Researcher: This site on bacterial 3-dehydroquinate dehydratase poses a mixed chemical problem: a binder has to cover exposed hydrophobic side chains while satisfying the polar backbone of a strand and accommodating charges around the rim.

The target sequence: MAITILVVNGPNLNLLGVRETDVYGEGTLDELMAGVSAHAESRGAVVRHVQSNVEGDLVEAIQEAAAVGDGAADGVVLNAGALTHYSIALRDAIAAVDVPVVETHLSNVYAREDFRHTSAVAAVCVGVITGFGATSYRLAVDALIDLLGD

The starting minibinder: QTIAEIAREDAERLLREALAYLARGEREKAAEVVLEFQVIIDRKAEYIEELARRAGGEERERAEREYEMFVEIAYEFLLDYAEAVWKQLRA

How do they fit together?

Modeller: All structures and binding outcomes here are computed estimates, not measurements. The binder's second helix lies against target Tyr110, Ala122 and Val128, with binder Gln38 hydrogen-bonding to the strand backbone. Its third helix covers target Val126, Phe132 and the helix bearing Leu139 through Leu147. This design is our reference until a mutant outranks it.

Researcher: In the third helix, binder Ala82 touches target Val126, and binder Glu83 touches target Leu147. How would you categorise Ala82Arg with Glu83Gln?

Modeller: Strongly affinity-reducing, by prediction. No reliable bound arrangement emerges. Arginine may be too bulky and charged for that hydrophobic spot, though its effect cannot be separated from the glutamine's.

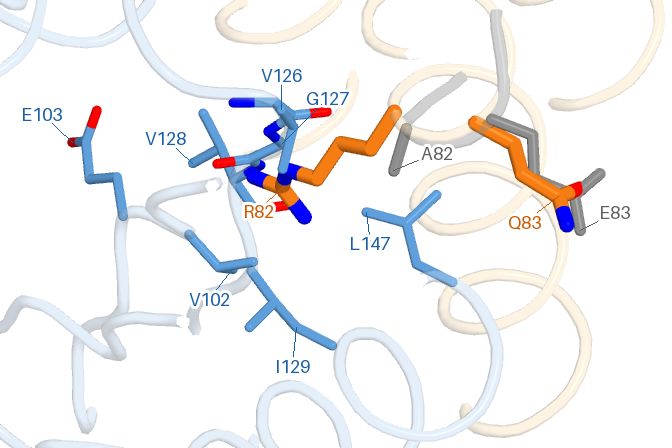
Ala82Arg and Glu83Gln overlaid on the reference pose, with old side chains gray, new ones orange, and target residues including Val126 and Leu147 blue. Only one of the repeated predictions is pictured each time, with dashes for its possible hydrogen bonds; some don't hold up in repeat predictions, and the text doesn't count them.

Researcher: Should I worry about Val34Leu with Leu35Met? Both original second-helix residues meet target Val128, and the leucine also reaches target Tyr110 and Ala122.

Modeller: Yes, binding is predicted to worsen greatly, and the binder cannot be placed with confidence. Both substitutions stay hydrophobic, which suggests that shape matters here too.

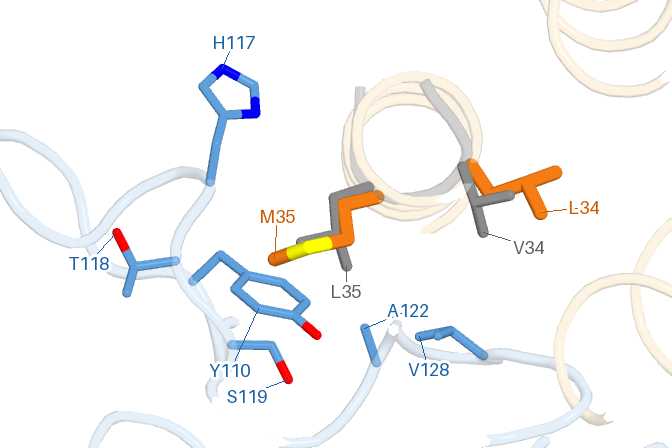
Val34Leu and Leu35Met overlaid on the reference pose near target Tyr110, Ala122 and Val128.

Researcher: Does Leu35Asn with Tyr67Arg undermine what the reference does well? It replaces that same leucine and a third-helix tyrosine resting on target Phe132.

Modeller: Yes, it severely undermines predicted binding. There is no dependable pose to inspect, but making two packing residues strongly polar plausibly sacrifices hydrophobic contact on both helices.

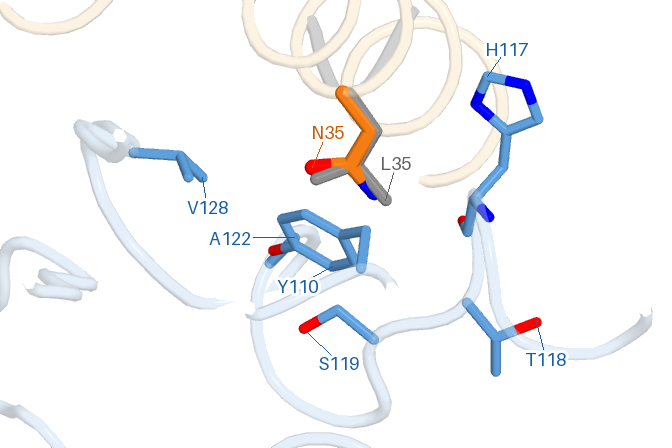
Leu35Asn overlaid on the reference pose near target Tyr110, Ala122 and Val128.

Researcher: Categorise Gln38Phe with Gly57Glu. The glutamine bonds to the backbone of target Val128 and Thr130, while the glycine sits in a loop without lasting target contact.

Modeller: Predicted to be sharply affinity-reducing, with no trustworthy pose. Phenylalanine's side chain cannot make those hydrogen bonds, a likely cause, although the loop substitution may contribute.

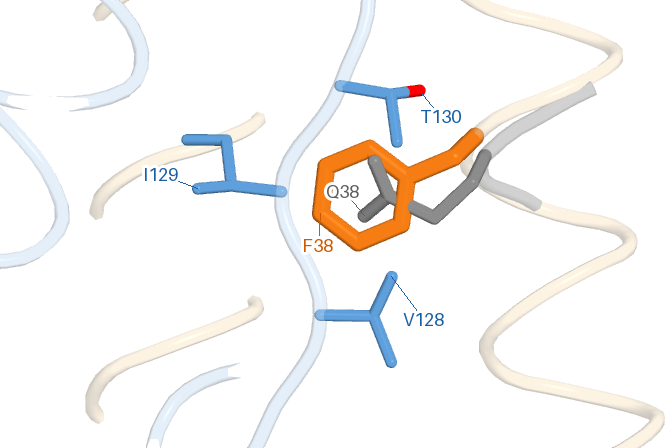
Gln38Phe overlaid on the reference pose near target Val128, Ile129 and Thr130.

Researcher: Binder Glu28 forms a salt bridge with target Arg91, and binder Leu78 nestles against target Gly127, Ile129 and Ala143. Is Glu28Trp with Leu78Tyr cause for concern?

Modeller: Yes, computed binding is far worse, and the binder's placement becomes uncertain. Tyrosine may not fit the leucine's space between the target's strand and helix, though the pair leaves that unproven.

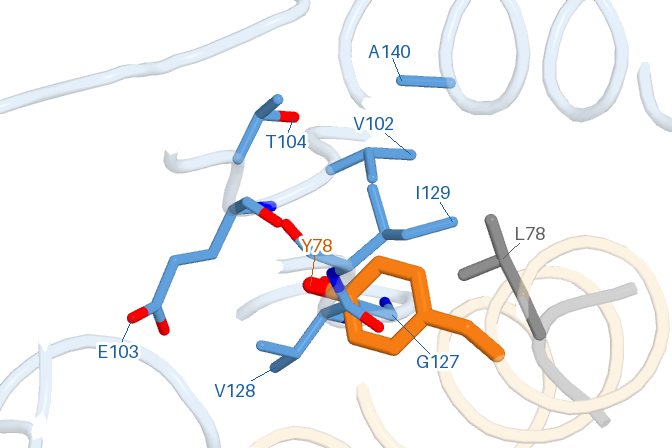
Leu78Tyr overlaid on the reference pose near target Val102, Gly127 and Ile129.

Researcher: Does Ile41Met with Ala82Leu undercut the reference? The second-helix isoleucine leans on target Phe132, and the alanine on target Val126.

Modeller: No, it keeps pace in the predictions, so the reference stays. Binder Leu82 reaches target Val126, Ala143 and Leu147, but binder Met41 has no stable contact, and binder Leu79 and Glu83 lose theirs. Gains and losses may cancel.

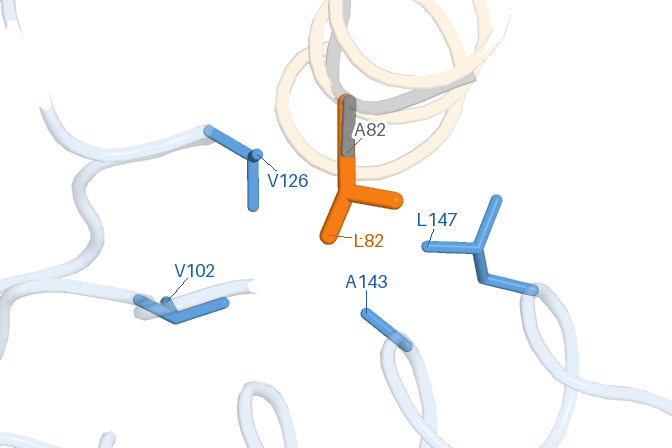
Ala82Leu beside target Val126, Ala143 and Leu147.

Researcher: Which category fits Leu35Tyr with Ile41Asn? The leucine covers target Tyr110, Ala122 and Val128, and the isoleucine meets target Phe132.

Modeller: Affinity-enhancing, as modelled, and this mutant becomes the reference. Binder Tyr35 contacts target Glu103, His117, Thr118, Ser119 and Val128, while binder Asn41 only grazes target Phe132. The tyrosine's longer reach may help, but the gain belongs to the pair.

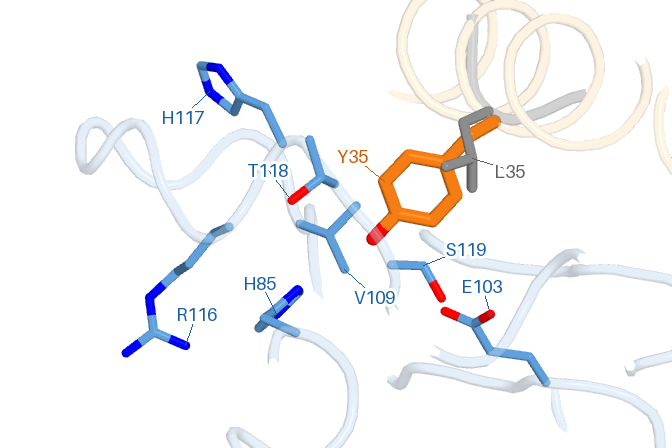
Leu35Tyr beside target Glu103, His117, Thr118 and Ser119.

Researcher: Should Tyr35Gln with Ala82Ile worry me? The tyrosine holds those contacts, and the alanine now touches target Val126 and Leu147.

Modeller: Yes, predicted binding falls steeply. The binder shifts, and neither new residue keeps a consistent hold on the target. Losing the ring, crowding in a branched side chain, or both could displace it.

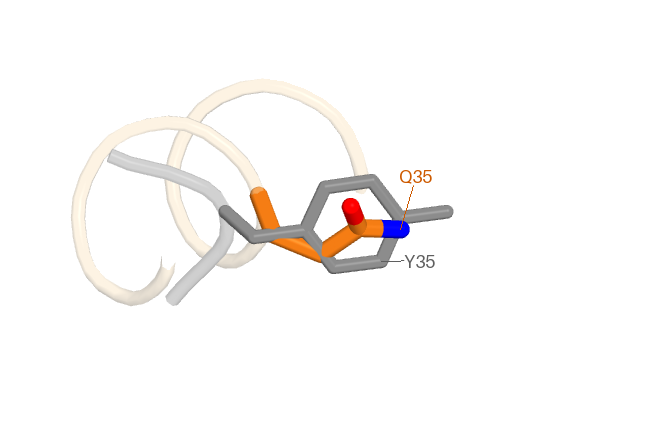
Tyr35Gln with the old binder overlaid on the new pose, where no target residue is near enough to draw.

Researcher: Does Leu78Lys with Ala82Met undermine the reference? The leucine sits on target Gly127, Ile129 and Ala143, one helical turn from that same alanine.

Modeller: Yes, severely, according to the prediction, which offers no convincing pose. Burying lysine's charge in a nonpolar patch is probably costly, and methionine may add crowding.

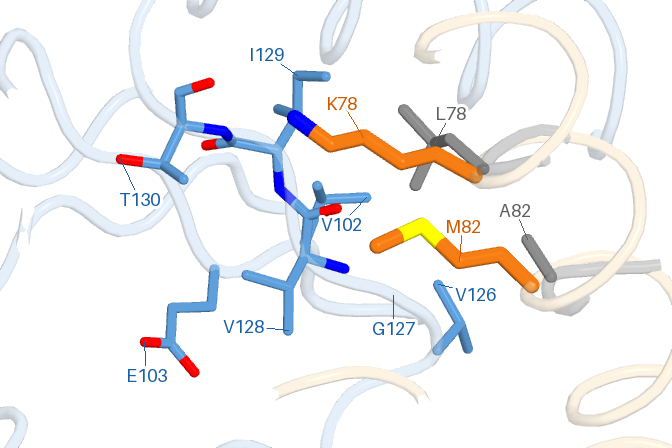
Leu78Lys and Ala82Met overlaid on the reference pose near target Val126, Gly127 and Ile129.

Researcher: Categorise Ala31Val with Tyr35His. This second-helix alanine lies against target Ala122 and Ala123, while the tyrosine spans target Val128 and the His117 loop.

Modeller: Heavily affinity-reducing, as computed, with the placement unresolved. Valine might push the helix away from a close fit, and histidine is smaller than tyrosine and more polar than leucine. Either could be responsible.

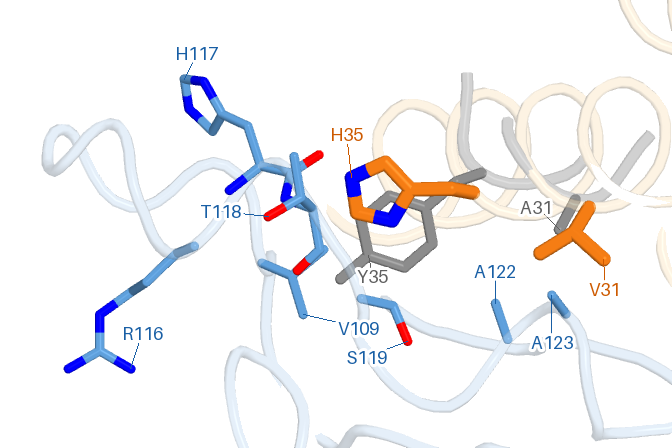
Ala31Val and Tyr35His overlaid on the reference pose near target His117, Ala122 and Ala123.

Researcher: Should I worry about Glu28Ile with Asp42Asn, both in the second helix? The glutamate pairs with target Arg91 and touches Ala123, and the aspartate meets target Asn108 and Gly131.

Modeller: No, binding is predicted to improve, and both substitutions enter the reference. Binder Ile28 only brushes the glutamate's former partners. Binder Asn42 stays against target Asn108 and hydrogen-bonds to the backbone and side chain of target Thr130. Unlike aspartate, asparagine can donate hydrogen bonds, which may outweigh the lost salt bridge, though neither substitution is assessed alone.

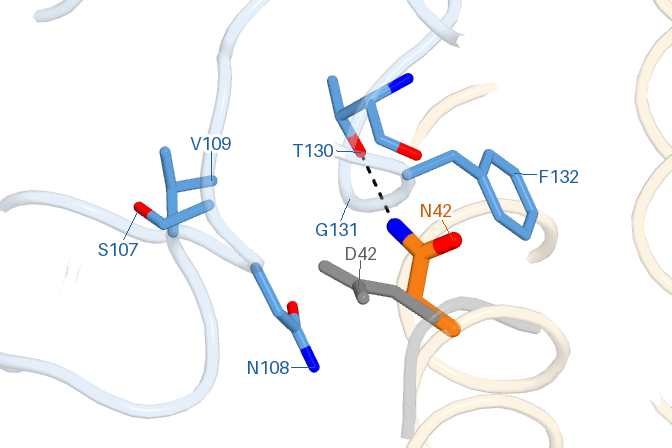
Asp42Asn beside target Asn108, Thr130 and Gly131.

Researcher: Does Tyr35Leu with Glu83Arg undercut this reference? The tyrosine now hydrogen-bonds to target Glu103 and touches Tyr110, His117, Ser119, Ala122 and Val128. The binder's glutamate rests on target Leu147.

Modeller: No, it builds on it, with better predicted binding, and becomes the reference. Binder Leu35 contacts target Tyr110 and Val128, while binder Arg83 retains target Leu147 and forms a salt bridge with Asp150. Binder Val39 and Asn42 also gain contact with target Ala111 and Gly131, respectively. The charge reversal may suit that acidic edge, so this does not show that leucine beats tyrosine.

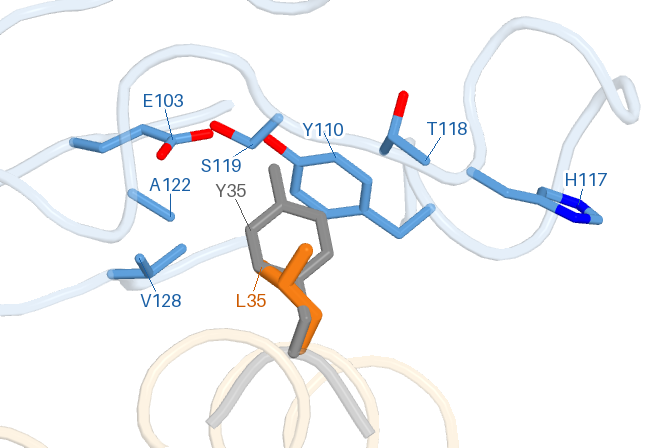
Tyr35Leu beside target Glu103, Tyr110 and Val128.

Researcher: How would you class Ile28Trp with Arg43Leu? In the second helix, the isoleucine skims target Arg91 and Ala123, and the arginine skims target Asn108 and Ala111.

Modeller: About affinity-neutral in the predictions, so neither is kept. The tryptophan settles on target Ala123, and the leucine hardly reaches target Asn108. Both positions seem peripheral.

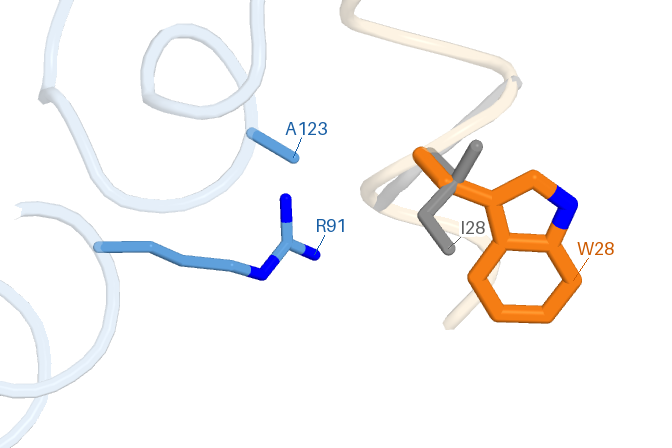
Ile28Trp beside target Arg91 and Ala123.

Researcher: Binder Val39 contacts target Tyr110 and Ala111, and binder Tyr81 covers target Val126 and Gly127. Is Val39Met with Tyr81Ile a concern?

Modeller: No, it seems to leave modelled binding alone, and the reference stands. Binder Met39 touches target Ala111 and makes a backbone hydrogen bond with target Asn108, while binder Ile81 scarcely meets target Val126. Gains elsewhere, such as binder Leu78 reaching target Val128, may offset the lost packing.

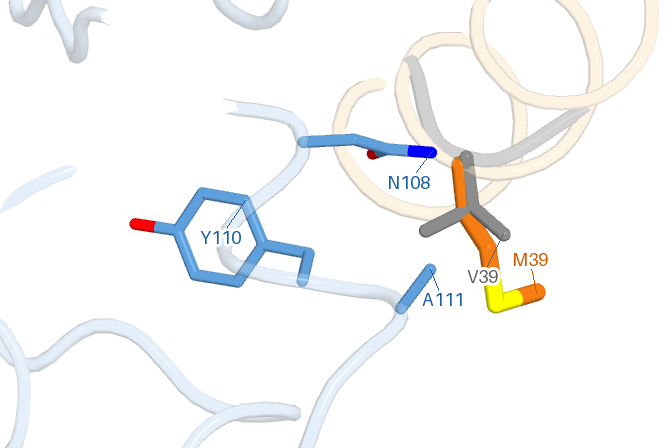
Val39Met beside target Asn108, Tyr110 and Ala111.

Researcher: Does Tyr67Glu with Ala82Met undermine the reference? The tyrosine lies on target Phe132, and the alanine on target Val126.

Modeller: Yes, predicted binding is far weaker. Binder Glu67 loses touch with the target. Binder Met82 spreads across target Val102, Val126, Gly127, Ile129 and Ala143, yet binder Val34 leaves target Val128 and binder Gln38 loses its bond to the side chain of target Thr130. Lost aromatic packing or a wedging methionine could outweigh the added contacts.

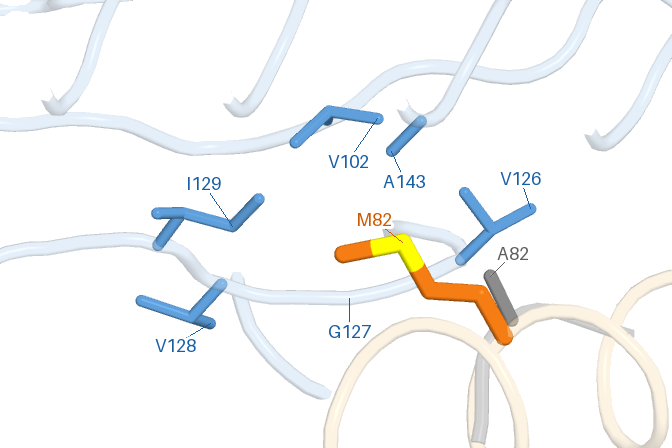
Ala82Met beside target Val102, Val126, Ile129 and Ala143.

Researcher: Categorise Ala74Ile with Tyr81Val, both in the third helix. The alanine faces target Phe132, and the tyrosine covers target Val126 and Gly127.

Modeller: Affinity-reducing, by prediction. Binder Ile74 still meets target Phe132, now joined by binder Phe70, while binder Val81 only grazes target Val126. Lost coverage or extra bulk may matter, but the contacts do not clearly explain why this fares worse than the mutant carrying Tyr81Ile.

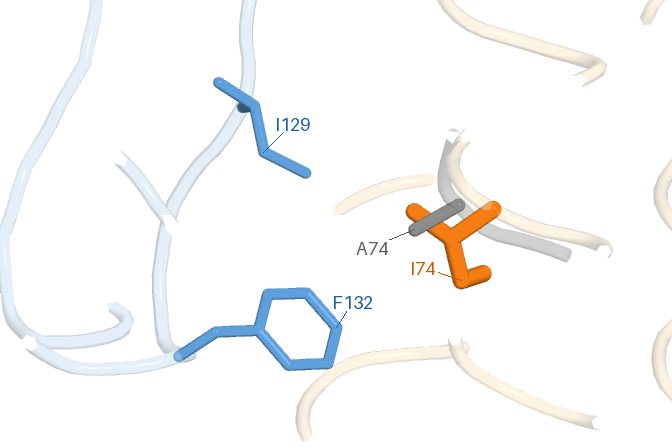
Ala74Ile beside target Ile129 and Phe132.

Researcher: Which design ranks highest overall?

Modeller: The one carrying Glu28Ile, Ile41Asn, Asp42Asn and Glu83Arg, with binder position 35 back at leucine. It is predicted to bind far better than the start, with a confidently modelled interface.

Its sequence: QTIAEIAREDAERLLREALAYLARGERIKAAEVVLEFQVINNRKAEYIEELARRAGGEERERAEREYEMFVEIAYEFLLDYARAVWKQLRA

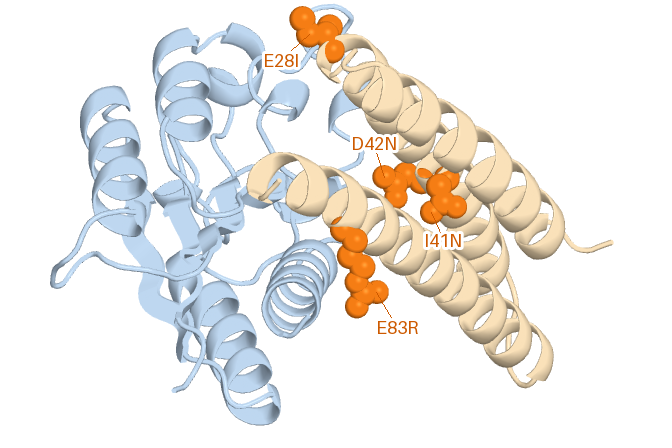
The whole final complex, with the target pale blue, the binder pale orange and side chains differing from the start as orange spheres.

Researcher: What does this target want from a binder?

Modeller: The predictions favor amides at binder positions 38 and 42, hydrogen-bonding to the target strand around Thr130, surrounded by well-fitted hydrophobic side chains. Binder Val34 and leucine or tyrosine at 35 cover target Val128, binder Leu78 meets target Ile129, and binder Tyr67 and Tyr81 cover target Phe132 and Val126. Alanine suits binder positions 31, 74 and 82, although leucine can be tolerated at 82. At the rim, binder Arg83 complements target Asp150, while binder positions 28 and 43 look permissive. Binder Tyr75 and Trp86 also contact the target broadly but are never varied.

Because the substitutions come in pairs, these preferences are inferences. They argue against putting charge into the hydrophobic patches, polar replacements such as asparagine, glutamine or histidine at binder position 35, and bulk that costs the binder its hydrogen bonds to the strand.